The target is an HTH marR-type domain-containing protein.

Target sequence: MTATDPALTALAQGWCALSLLHGRIEAHIERALQTKHDLSVREYSLLDVLSRQHDGEGGHLQMKQVADAVVLSQSATTRLVTRLEDRGLLSRYLCPTDRRGIYTNVSEAGLKLLEEARPTNEAALREALDAAAQNPELAPLVKAVETLRVPA

Starting binder: SSEEEEEEAEEVRELIRSTIAEMIALVRFFRRNGASPEGIARLMEFFRPNLDAMRELKRKYGIQ

Backbone model:
């Protein structure tokens, strides 16, 4: 089975490394955001994604695009949006150019919270990457991603 | 040709799907956190052995 198929072994090992790094980063960020801002990492990501939806031309994000960006199912994303709306961090609007679409936007309270939380997220990400670099199985992946913050 | 073969193929299919999902999630996560195009390219190069393994497994198990 797995022991006799090098491709299966390689894929399983690759999946484990990706999953471990991603999980460690998210767990650390989750603790920092919950402690300082009463936000989950998914709530932070949703606010961040939605705060940028108007930066591009014609840039109303449909729920599918939001779900893809935060890596959740559409139903899970909808429930999260509803919870943030109930907290006053998001508000709904009708898109003038898409009469079948109801969209959501980040409220003034949501923008303020996002900007207060951004340094916490950035520091926690750095801390998590530094910790992962101490693990020989993760260090090559951490090195690959560290150039993302500093242009070569 | 057995229940074991069918279970193994399903496990392989799920592993491929899960790995793709993690790759996409990681790319999108780092893009949101300021990744340069060069940085994303390096991450994709890191993924290449996994993509090669997926291609071989798809061929071996008849996975689309």
């Amino acid at each position: 089975m797995t022991a006799t198929d090098p491709a299966l072994t390689a894929l399983a090992q690759g999946w484990c490394a990706l999953s471990l790094l991603h999980g460690r980063i998210e767990a650390h960020i989750e603790r920092a955001l919950q402690t300082k801002h009463d936000l989950s990492v998914r709530e932070y990501s949703l606010l961040d994604v939605l705060s940028r939806q108007h930066d591009g031309e014609g840039g109303h994000l449909q729920m599918k695009q939001v779900a893809d960006a935060v890596v959740l199912s559409q139903s899970a994303t909808t429930r999260l949006v509803t919870r943030l709306e109930d907290r006053g961090l998001l508000s709904r609007y009708l898109c003038p150019t898409d009469r079948r679409g109801i969209y959501t936007n980040v409220s003034e309270a949501g923008l303020k919270l996002l900007e207060e939380a951004r340094p916490t997220n950035e520091a926690a990400l750095r801390e998590a990457l530094d910790a992962a670099a101490q693990n020989p199985e993760l260090a090559p992946l951490v090195k690959a991603v560290e150039t993302l913050r500093v242009p070569a | 040709s057995s229940e074991e073969e069918e279970e193994e193929a399903e496990e392989v299919r799920e592993l491929i799907r899960s790995t793709i999902a993690e790759m996409i999630a990681l790319v999108r996560f780092f893009r949101r956190n300021g990744a340069s195009p060069e940085g994303i390219a390096r991450l994709m190069e890191f993924f290449r052995p996994n993509l090669d393994a997926m291609r071989e497994l798809k061929r071996k198990y008849g996975i689309q």

All structures and binding effects described here are computed predictions, not laboratory measurements.

We begin by changing arginine 28 to histidine in the binder's first helix, where the arginine lies against target Asp68 and hydrogen-bonds to its backbone. This variant is predicted to bind worse. Histidine touches target Val71 instead, probably because it is too short to make that bond. The starting design remains the current lead.

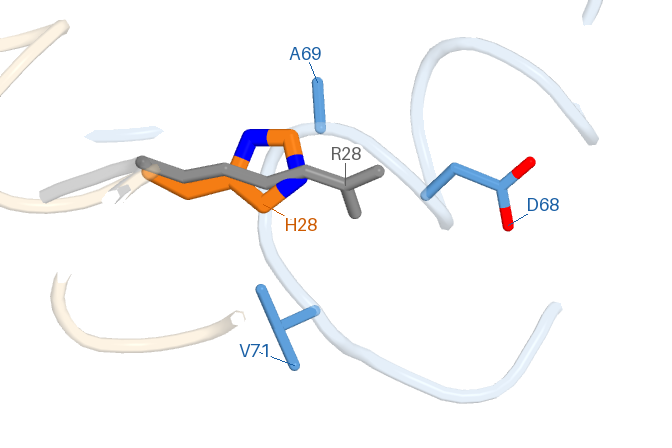
Arginine 28 to histidine, with the old side chain gray, the new one orange, and target Asp68, Ala69 and Val71 blue. Each close-up shows one of several predicted models, with close polar atoms joined by dashes; only those that persist from model to model count as bonds in the text.

Next come leucine 15 to phenylalanine in the first helix, and alanine 53 to glycine and methionine 54 to tryptophan in the second. Leu15 touches target Leu11, Ala12 and Trp15, while Ala53 meets Ala7 and Met54 meets Leu11. Compared with the current lead, these edits produce much looser predicted binding and are dropped. No reliable docking emerges, perhaps because two larger rings crowd target Leu11.

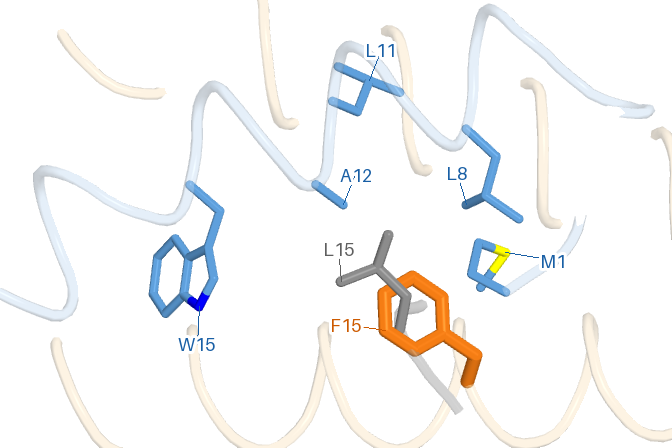
Leucine 15 to phenylalanine, near target Leu11, Ala12 and Trp15.

Now consider phenylalanine 29 to leucine, glycine 39 to glutamine and methionine 54 to isoleucine. Phe29, in the first helix, contacts target Ile25, Ile29 and Leu125. In the second, Gly39 grazes target Thr147 and Leu148, and Met54 meets Leu11. The computed verdict is strongly beneficial, and this becomes the current lead. Leu29 keeps target Ile25 and Ile54 keeps Leu11, while Gln39 rests on Leu148 and hydrogen-bonds to the Thr147 backbone. That new bond may help offset backbone bonds lost by binder Arg28 and Arg32, but no edit can be credited alone.

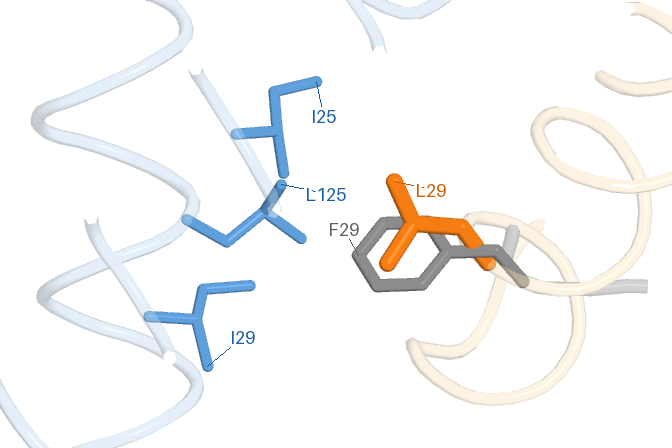
Phenylalanine 29 to leucine, near target Ile25, Ile29 and Leu125.

The next variant combines leucine 26 to isoleucine, phenylalanine 30 to lysine and phenylalanine 47 to leucine. Leu26 touches target Leu18 and His22, and Phe30 meets Leu129, Val145 and Leu148. Phe47 reaches Leu18 from the second helix. The variant is expected to bind far worse and is discarded. Ile26 and Leu47 keep their partners, but Lys30 retains only Val145, bonding to its backbone. Placing a charge in this nonpolar patch is a plausible cost.

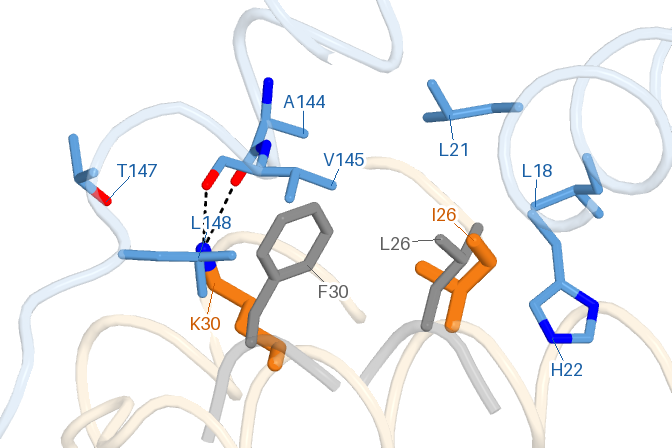
Phenylalanine 30 to lysine and leucine 26 to isoleucine, near target Leu18, His22, Val145 and Leu148.

Along the first helix, we change valine 12 to isoleucine, arginine 28 to glutamine and leucine 29 to serine. Val12 grazes target Leu8, Arg28 now touches Val71, and Leu29 meets Ile25. Against the current lead, the edits give much looser modelled binding and are dropped. Positions 12 and 28 keep their contacts, but Ser29 hardly reaches Ile25, and binder Arg32 approaches target Arg42. Lost nonpolar packing and charge repulsion may both contribute.

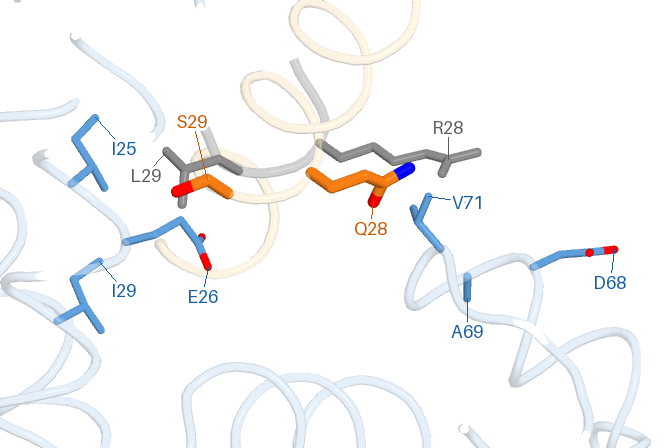
Arginine 28 to glutamine and leucine 29 to serine, near target Ile25, Glu26 and Val71.

Lysine 60 to asparagine, late in the second helix, replaces a residue that forms a salt bridge with target Asp5. The edit is predicted to be inconsequential, so the current lead stands. Asn60 only brushes Asp5, suggesting that the bridge adds little, as is common where water competes for charges.

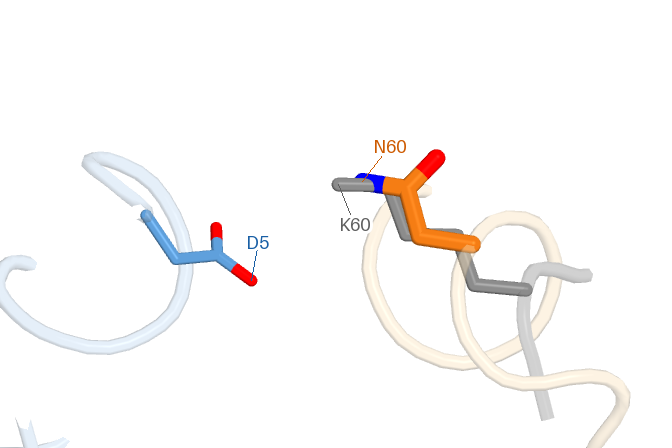
Lysine 60 to asparagine, beside target Asp5.

Phenylalanine 30 to tyrosine adds a hydroxyl to the ring that contacts target Leu129, Val145 and Leu148. This variant is predicted to bind worse, so Phe30 stays. Tyrosine keeps Val145 and Leu148 but loses Leu129. As with lysine, the patch seems to disfavor a polar group.

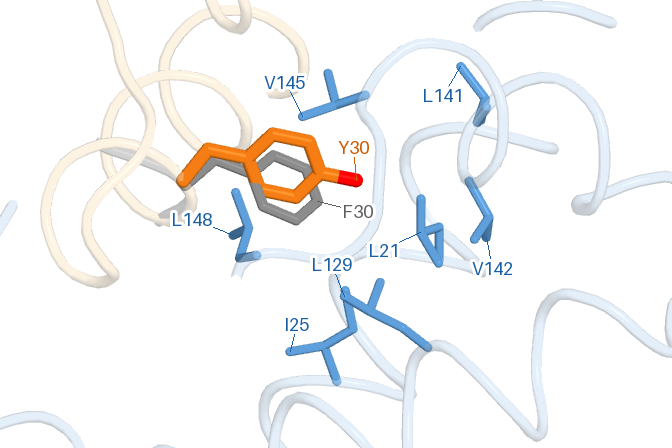
Phenylalanine 30 to tyrosine, among target Ile25, Leu129, Val145 and Leu148.

Valine 12 to glutamine, arginine 42 to glutamate and tyrosine 61 to histidine alter residues across both helices that lightly touch target Leu8, Ala144 and Asp5, respectively. Relative to the current lead, they produce much weaker computed binding and are dropped. Glu42 now lies against target Leu148, and the other two remain marginal. The contacts do not explain this loss.

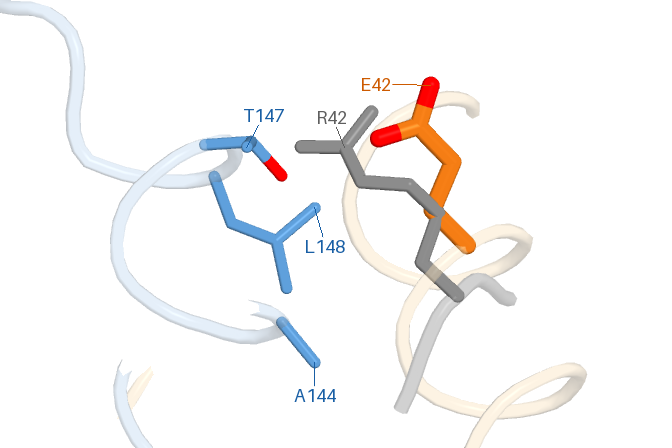
Arginine 42 to glutamate, near target Ala144, Thr147 and Leu148.

Next are alanine 25 to glycine, leucine 29 to phenylalanine and leucine 57 to arginine. Ala25 touches target His22, Leu29 meets target Ile25, and Leu57, in the second helix, contacts Ala7, Leu8 and Leu11. The computed verdict is strongly detrimental, and the current lead stands. The binder finds no dependable placement. Arginine may suit the nonpolar site poorly, and glycine may weaken the helix.

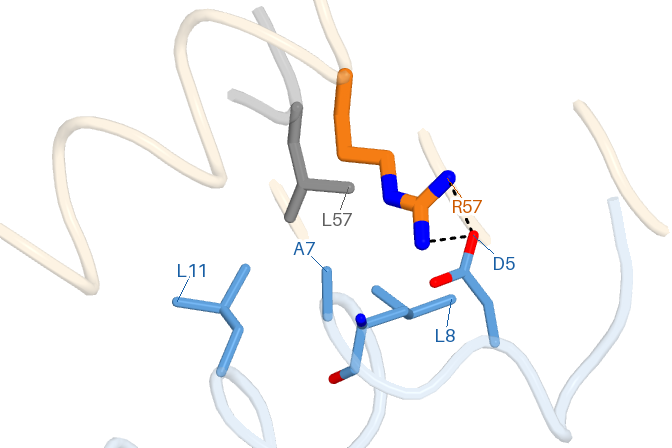
Leucine 57 to arginine, near target Asp5, Ala7, Leu8 and Leu11.

Another variant joins glutamate 11 to arginine, phenylalanine 46 to proline and leucine 57 to lysine. Binder Glu11, in the first helix, has no consistent partner. In the second, Phe46 touches target Pro140 and Leu141, and Leu57 meets Ala7, Leu8 and Leu11. The variant is expected to bind far worse and is discarded. Its placement is uncertain, but likely causes are proline disrupting the helix and, again, a charge at position 57.

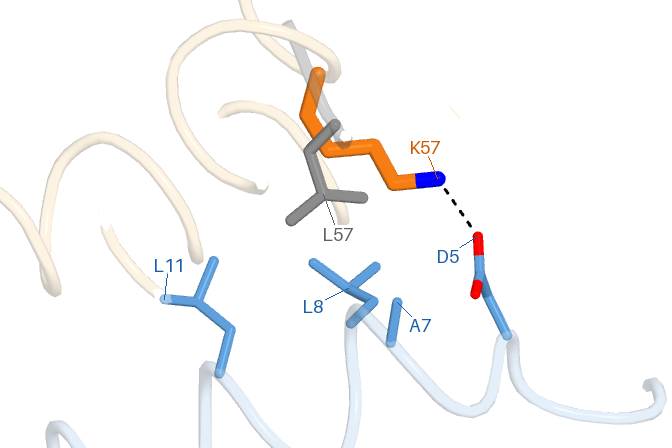
Leucine 57 to lysine, near target Asp5, Ala7, Leu8 and Leu11.

Phenylalanine 46 to valine changes only the residue lying against target Pro140 and Leu141. Compared with the current lead, it produces tighter predicted binding and is carried forward. Valine keeps both partners, while binder Leu43 gains target Ala144 and Gln39 bonds to the Val145 backbone. A smaller side chain may let the second helix settle closer.

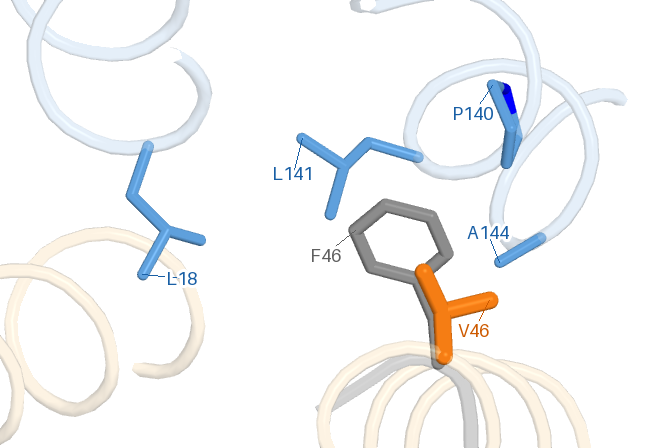
Phenylalanine 46 to valine, near target Pro140, Leu141 and Ala144.

Now take serine 18 to glutamate, valine 46 to alanine and isoleucine 54 to methionine. Ser18, in the first helix, grazes target Trp15, while Val46 meets Pro140 and Leu141 and Ile54 meets Leu11. The modelled effect is inconsequential, and none is kept. Glu18 stays peripheral, Ala46 makes only faint contact, and Met54 still touches Leu11. Unless the effects cancel, these positions have some latitude.

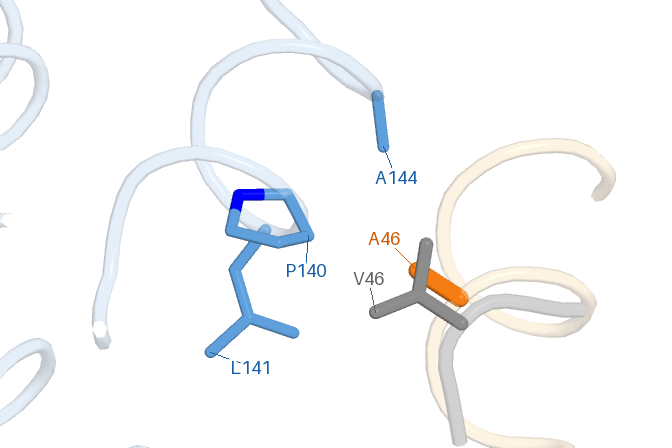
Valine 46 to alanine, near target Pro140, Leu141 and Ala144.

We then combine glutamate 6 to alanine, serine 18 to alanine and asparagine 50 to tyrosine. Glu6, early in the first helix, has no regular partner, and Ser18 grazes target Trp15. Asn50, in the second, skims target Ala10, Leu11, Gly14 and Leu18. The variant is predicted to bind about equally and is not adopted. The alanines add no contacts, and Tyr50 settles on Gly14 and Leu18 while binder Ala53 loses Leu11, possibly an even trade.

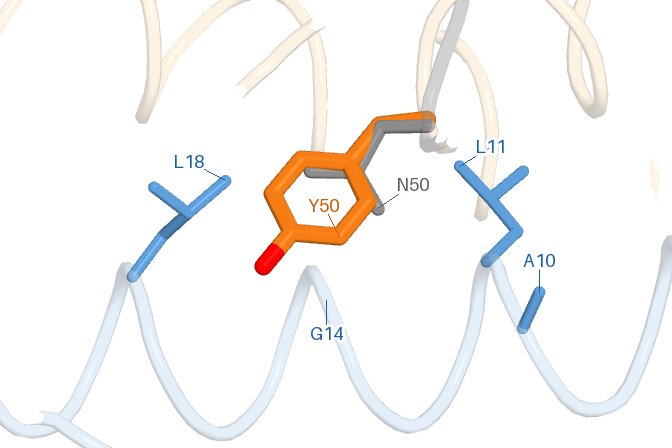
Asparagine 50 to tyrosine, near target Ala10, Leu11, Gly14 and Leu18.

Asparagine 50 to tyrosine alone isolates the residue skimming that stretch of target helix. Set against the current lead, it gives equivalent computed binding, so Asn50 stays. The same contacts are gained and lost, suggesting that added packing here is offset nearby.

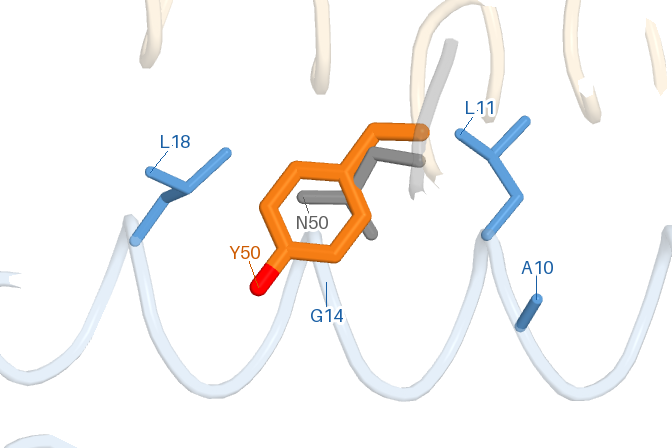
Asparagine 50 to tyrosine as a single edit, near target Gly14 and Leu18.

Consider phenylalanine 30 to valine, phenylalanine 47 to valine and alanine 53 to tyrosine. Phe30 now touches target Ile25, Leu129, Val145 and Leu148, Phe47 meets Leu18 and Leu141, and Ala53 meets Leu11. The predicted verdict is strongly detrimental, and the edits are dropped. The binder shifts, and although Tyr53 touches target Ala10 and Leu11, Val30 has no stable contact and Val47 scarcely reaches Leu18. Valine is probably too small to replace these rings.

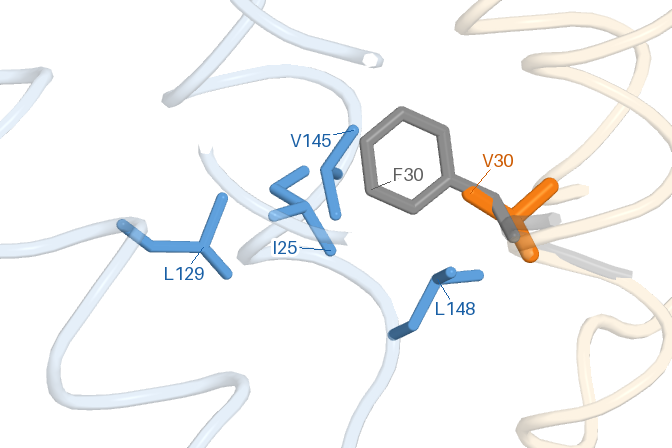
Phenylalanine 30 to valine, near target Ile25, Leu129, Val145 and Leu148.

Phenylalanine 47 to proline replaces the ring contacting target Leu18 and Leu141. This variant is modelled to bind far worse and is discarded. No trustworthy arrangement emerges, plausibly because proline both removes the ring and interrupts the helix's backbone hydrogen bonds.

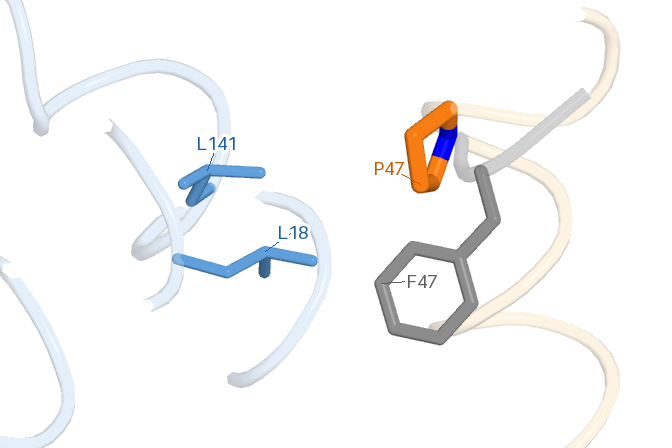
Phenylalanine 47 to proline, near target Leu18 and Leu141.

The best design overall carries phenylalanine 29 to leucine, glycine 39 to glutamine, phenylalanine 46 to valine and methionine 54 to isoleucine. It is predicted to bind far better than the start, with a confidently modelled interface.

Final binder: SSEEEEEEAEEVRELIRSTIAEMIALVRLFRRNGASPEQIARLMEVFRPNLDAIRELKRKYGIQ

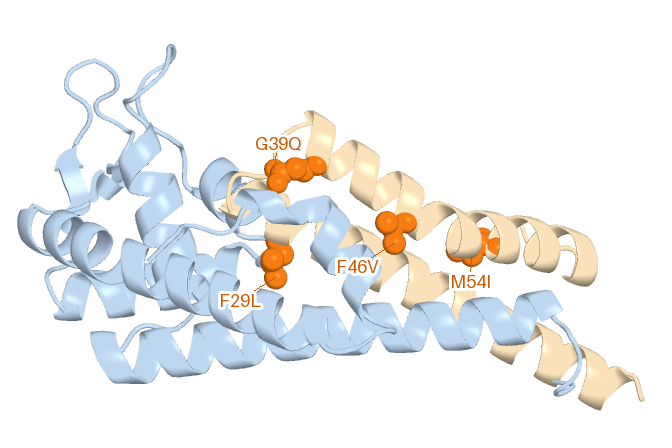
The final complex, with the target pale blue, the binder pale orange and the changed side chains as orange spheres.

For this target, the predictions favor two helices presenting a largely nonpolar face. Binder Leu15, Thr19, Ala53, Ile54 and Leu57 gather around target Leu11, while binder Met23, Leu26 and Phe47 cover target Leu18. Phenylalanine is the best residue tried at position 47 and at position 30, which faces target Ile25, Leu129, Val145 and Leu148. Position 46 favors compact valine over a ring.

Leucine at 29 and glutamine at 39 belong to the most favorable combination, with the glutamine hydrogen-bonding to target Val145 and Thr147. Binder Glu22, Asn33 and Arg42 add bonds to target His22, Asn121 and Ala144, respectively, whereas binder positions 18, 50 and 60 appear tolerant.

The predictions disfavor histidine at 28, polar groups at 30 and proline in the second helix. Less certainly, because those edits came in groups, they also disfavor positive charge at 57, serine at 29, valine at 30 and 47, and bulky rings at 15 and 54.